Side-chain requirements of a minibinder against an archaeal DUF4258 protein

A lone tryptophan stands among the arginines and lysines near the C-terminus of the target, an archaeal DUF4258 domain-containing protein. The starting design, a 64-residue minibinder, was modelled against the helix bearing this residue and across neighbouring strands. All structures and outcomes described here were computed predictions, and none was measured in a laboratory.

Target sequence: MDKEELEEKLKRASEIKFTNHSLFQMKARHIPKDTIVEFVRNERPFDFTIEKDPRGKKYTIGYRISNSRDQYITLKFKNEDIYIITAIISSKKVIDKIRKRLGRWRKKRM

Starting binder sequence: NSYEEYLRFLSMTDDELIDEMIDFVDKNKPSVLDSDDPPKKIILILAEHYANLYEAVEEIIILQ

Each candidate carried substitutions in the incumbent, the best binder up to that point, and was compared with it.

1. E48M replaced a glutamate in binder helix 4 that hydrogen-bonded to target T49, touched T60 and lay near E51. The substitution was predicted to enhance affinity and was carried forward. Methionine lay against target T49, I50, E51, K58, Y59 and T60, probably relieving repulsion between the two glutamates while covering more of the strands.

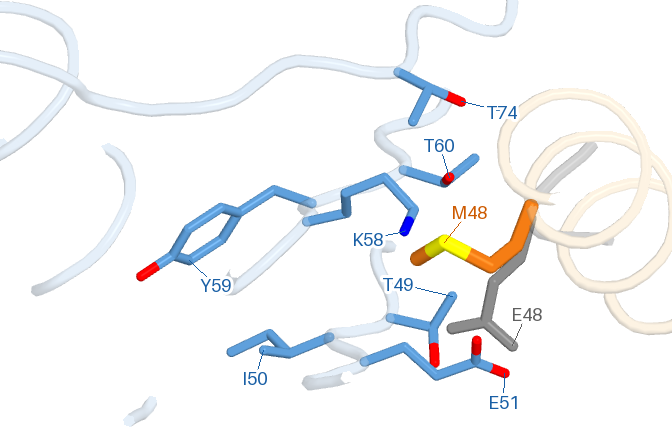
E48M beside target T49, E51, K58 and T60, with the old side chain in gray, the new one in orange and target residues in blue. Here and below, any dashes link polar atoms that lie close in one sampled model; some don't hold up in repeat predictions, and the text doesn't count them.

2. M12L altered a binder loop residue without stable target contacts, and L44I a helix 4 leucine touching target F48, T49, T60, I61 and Y72. The pair merited attention because it improved predicted binding, and both were retained. Binder L12 remained off the interface, while I44 kept only target T60 and Y72. Elsewhere, binder D23 gained a hydrogen bond to target W105. The branched isoleucine may have seated the binder better, but neither substitution was tested alone.

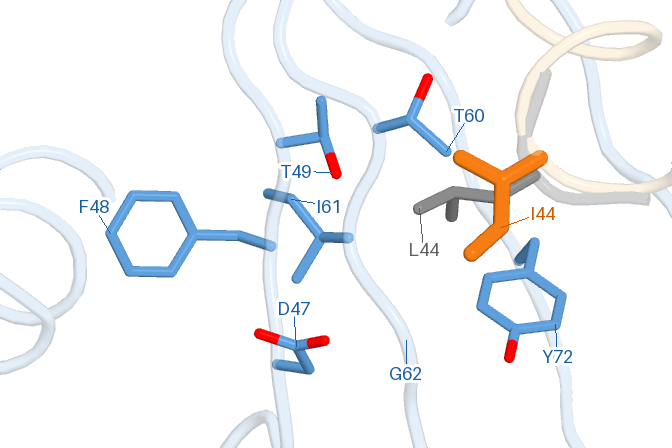
L44I beside target F48, T49, T60, I61 and Y72.

3. A47P replaced a helix 4 alanine that grazed target T60, T74, T86 and I88, while M48E reverted the methionine lying against target E51, K58, Y59 and T60. The variant's affinity was estimated to be far lower than the incumbent's. No reliable pose emerged. Proline probably disrupted the helix, and glutamate may have restored the charge repulsion.

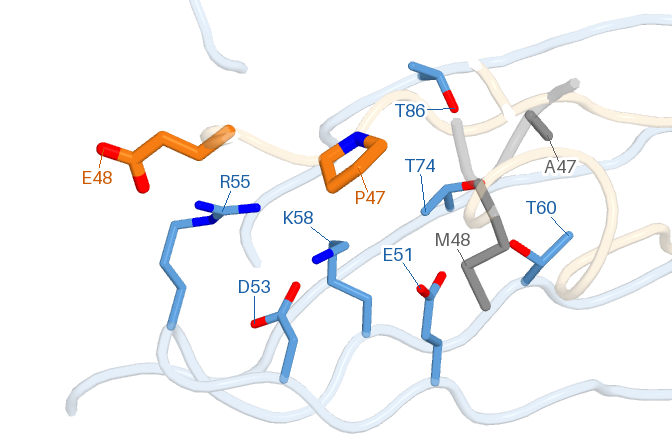
A47P and M48E, overlaid on the earlier pose, near target E51, K58, T60, T74 and T86.

4. D23E lengthened a helix 2 aspartate hydrogen-bonded to target W105, and Y50S removed a helix 4 ring that touched target H21, Q25 and T86 and hydrogen-bonded to Q25. After these substitutions, the binder showed a predicted gain in affinity and became the incumbent. Its E23 kept the hydrogen bond and also rested against the tryptophan, while S50 only brushed target H21 and T86. Longer reach, reduced crowding or both could explain the gain.

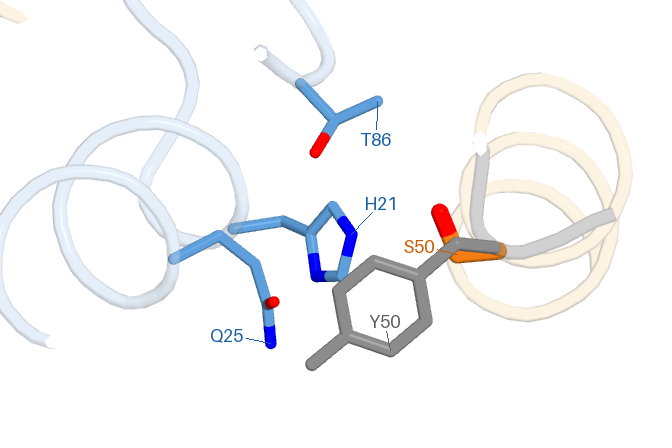
Y50S beside target H21, Q25 and T86.

5. D26S removed a helix 2 aspartate that touched target W105 and paired with R109. K40H replaced a helix 4 lysine that paired with target D70, touched Y72 and lay near the positive R64. The substitutions reduced predicted affinity and were discarded. Serine still touched target W105 and histidine hydrogen-bonded to D70, but both salt bridges were gone, a plausible cause of the decline.

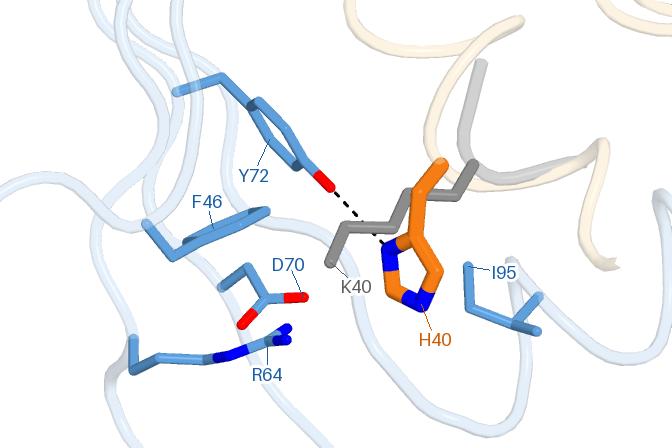
K40H beside target R64, D70 and Y72.

6. I62M and L63V changed residues of the binder's C-terminal tail, neither in lasting contact with the target. The pair was informative because it left predicted binding essentially unmoved, and the incumbent stood. The new side chains also stayed free of the target, which probably explained the indifference.

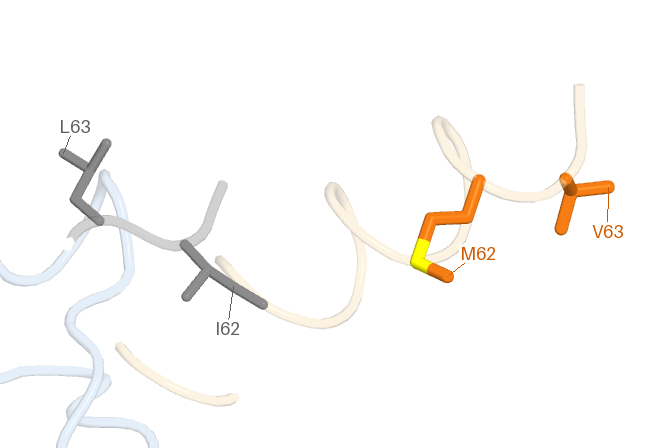
I62M and L63V, with the old binder overlaid on the new pose and no target residue near enough to draw.

7. L46Y replaced a helix 4 leucine that only grazed target I88. The variant's affinity was estimated to be far below the incumbent's. Tyrosine found no stable target partner, and binder E23 lost its hydrogen bond to target W105. These contacts hardly explained so large an effect, although the ring may have disturbed the binder's own packing.

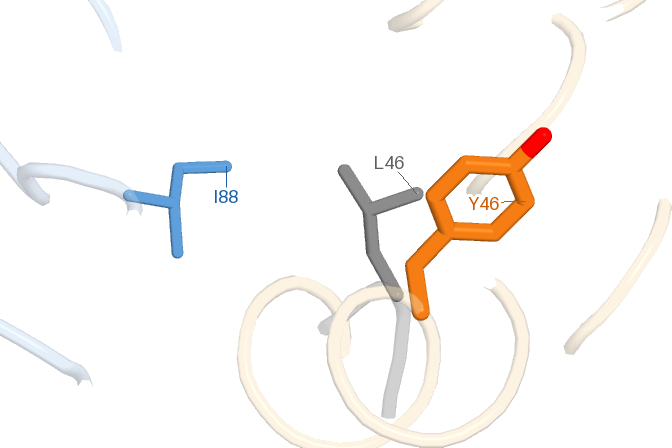
L46Y beside target I88.

8. I22V shortened a helix 2 residue resting on target R101, L102 and W105, and P38V replaced a helix 4 proline touching target L102. After both, the binder showed a large computed loss of affinity relative to the incumbent. It could not be placed with confidence. Poorer nonpolar packing or an altered start to helix 4 might have been responsible.

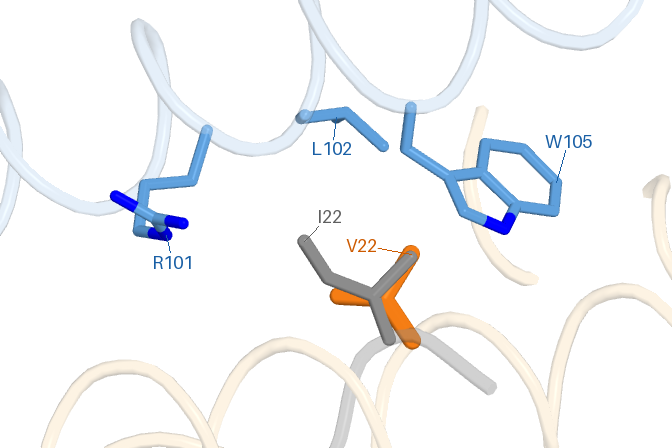
I22V, overlaid on the earlier pose, beside target R101, L102 and W105.

9. I61K put a charge at a binder tail position that had no persistent target contact. The substitution was predicted to be roughly neutral for affinity and was not kept. Lysine found no partner either, consistent with a position exposed to solvent.

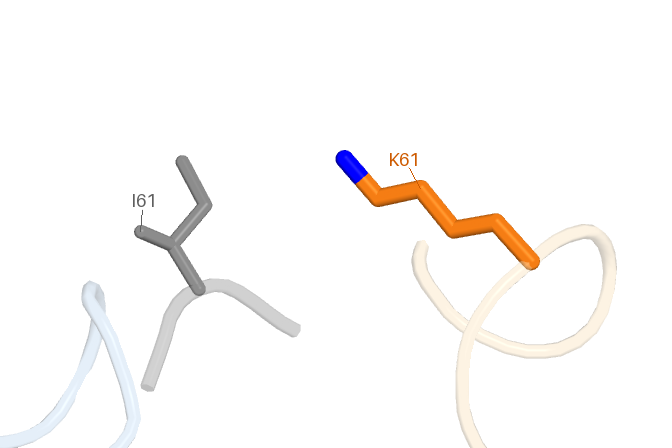
I61K, with the old binder overlaid on the new pose and no target residue within drawing range.

10. I22F enlarged the binder residue lying on target R101, L102 and W105, while M48S shortened the one covering target E51, K58 and T60. The pair was notable because it severely impaired predicted binding, and it was dropped. The pose shifted, with phenylalanine also reaching target I98 and serine making only a backbone hydrogen bond with K58. Crowding at the target helix and lost coverage of the strands were both plausible causes.

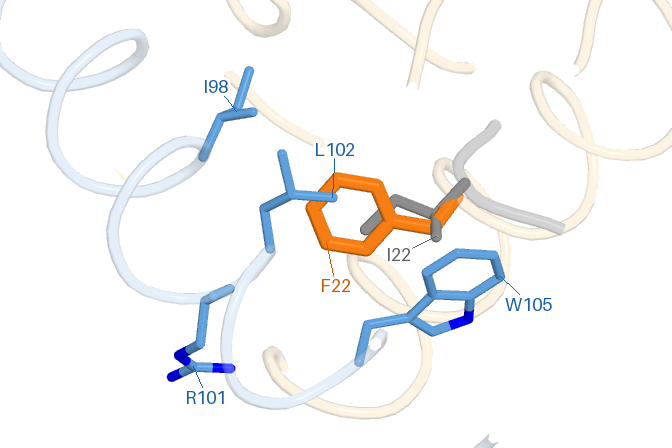
I22F beside target I98, R101, L102 and W105.

11. A47S added a hydroxyl to the binder alanine skimming target T60, T74, T86 and I88, and I62S changed a free tail residue. The variant's estimated affinity was much lower than the incumbent's. In a displaced pose, binder S47 made backbone hydrogen bonds with target Q25 and R29, and binder S62 brushed target R69, S91 and V94. The hydroxyl may have fitted poorly in the alanine's space, though its effect was not isolated.

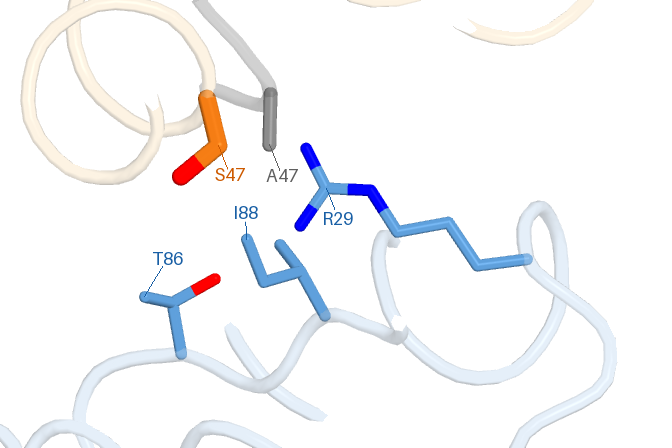
A47S near target R29, T86 and I88, with the old binder overlaid on the new pose.

12. D15E lengthened a helix 2 aspartate that formed salt bridges with target K97 and R101, and Q64N changed the binder's unengaged last residue. Afterwards, the binder showed approximate parity in predicted affinity with the incumbent, which was kept. Binder N64 stayed free, and E15 still touched target R101 but lost both bridges, suggesting that these contributed little.

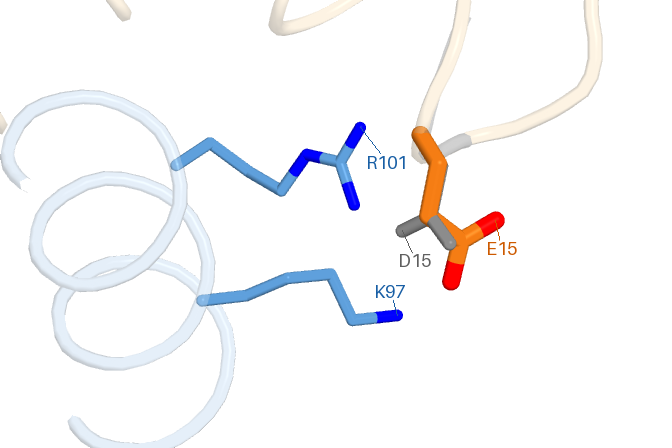
D15E beside target K97 and R101.

13. A51V enlarged a helix 4 alanine nestled against target K58 and I85, and I62F placed a ring on the free tail. The substitutions greatly reduced predicted affinity and were rejected. The binder moved, leaving valine grazing target Q25 and phenylalanine against S91 and V94. Valine may have been too bulky, or the ring may have favored another pose.

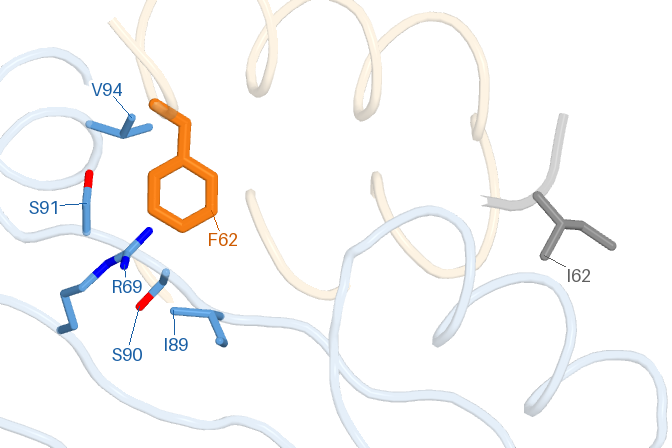
I62F near target R69, S91 and V94, with the old binder overlaid on the new pose.

14. P39L replaced a helix 4 proline set against target I95, I98 and R99, while L63K changed a tail residue outside the interface. The pair was of interest because it sharply weakened predicted binding, leaving the incumbent in place. No dependable pose was obtained. The proline's compact fit made its loss the likelier cause, although the two effects were not separated.

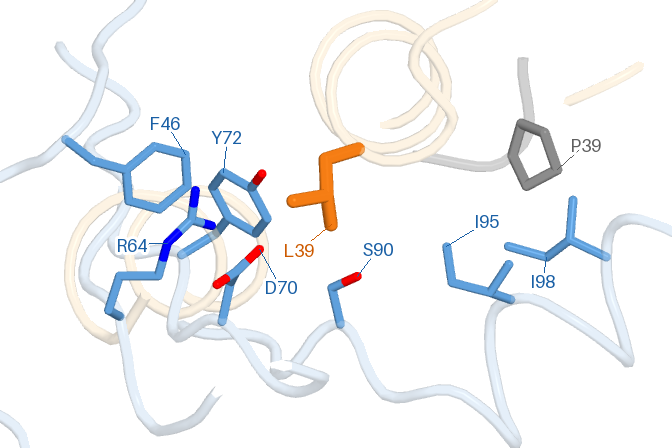
P39L, overlaid on the earlier pose, near target Y72, S90, I95 and I98.

15. L33T replaced a helix 3 leucine that touched target W105 and made a backbone hydrogen bond with R106. K40M neutralized the binder lysine paired with target D70. The variant's affinity was estimated to fall far short of the incumbent's. Threonine kept the backbone bond but left the tryptophan, methionine kept only target Y72, and binder E23 lost its hydrogen bond to target W105. Any of these losses could have contributed.

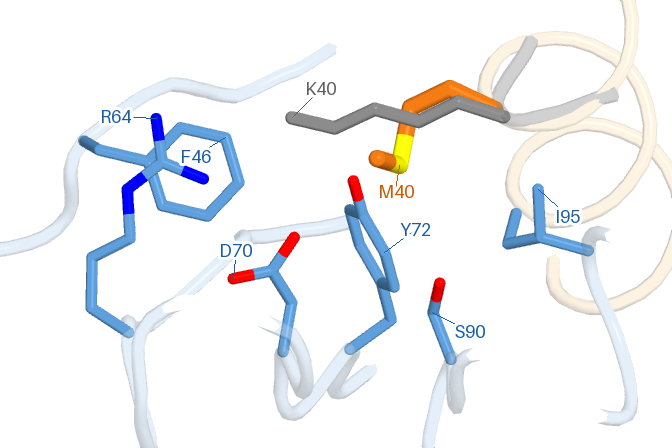
K40M beside target R64, D70 and Y72.

16. E23Q neutralized the binder glutamate engaging target W105, and S50Q enlarged the serine skimming target H21 and T86. After these substitutions, the binder showed a predicted loss in affinity, and the incumbent remained. Binder Q23 had no stable contact, Q50 hydrogen-bonded to target R29, and salt bridges from binder D15 and D26 to target K97 and R109 disappeared. The new bond apparently failed to offset the losses.

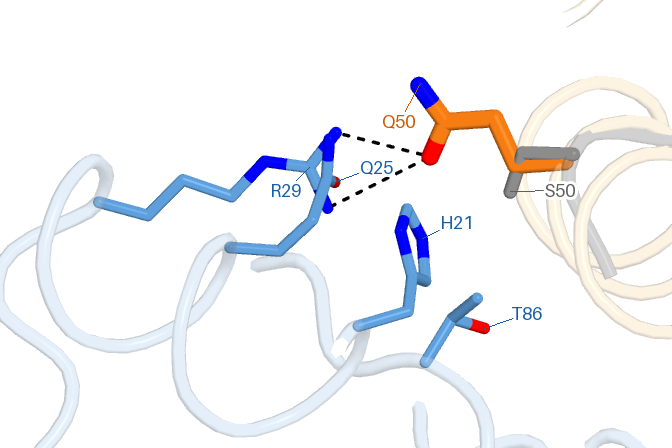
S50Q beside target H21, Q25, R29 and T86.

The best design overall was candidate 4, carrying M12L, D23E, L44I, E48M and Y50S. It was predicted to bind far better than the starting design, and its interface was modelled with confidence.

Final binder sequence: NSYEEYLRFLSLTDDELIDEMIEFVDKNKPSVLDSDDPPKKIIIILAMHSANLYEAVEEIIILQ

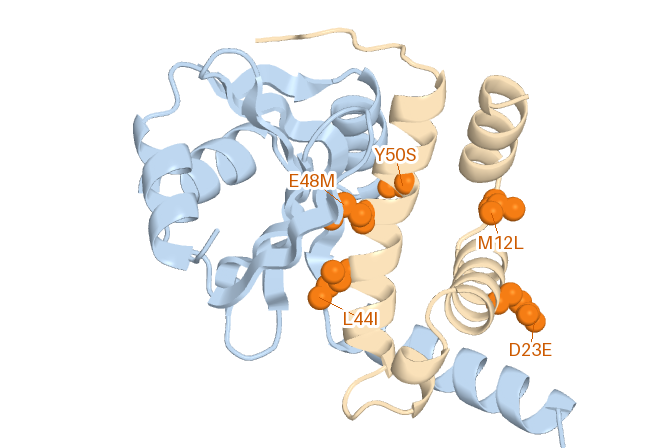
The final complex, with the target in pale blue, the binder in pale orange and side chains that differ from the start as orange spheres.

Along the target's basic helix, the predictions favored nonpolar packing bordered by acidic residues. Binder I18, I22, P38, P39 and I43 covered the surface around target I98 and L102, while binder E23, D26 and L33 gathered around target W105. On the strands, they favored methionine at binder position 48, the only gain traced to a single substitution. Paired substitutions gave less direct support for isoleucine at 44, a lysine at 40 to meet target D70, and small side chains at 47, 50 and 51.

The predictions argued against an acid at binder position 48 and tyrosine at 46. More tentatively, they disfavored resizing binder I22, replacing its prolines at 38 and 39 or its alanines at 47 and 51, and weakening its hold on the target's tryptophan. The tail tolerated several substitutions but offered no predicted gain.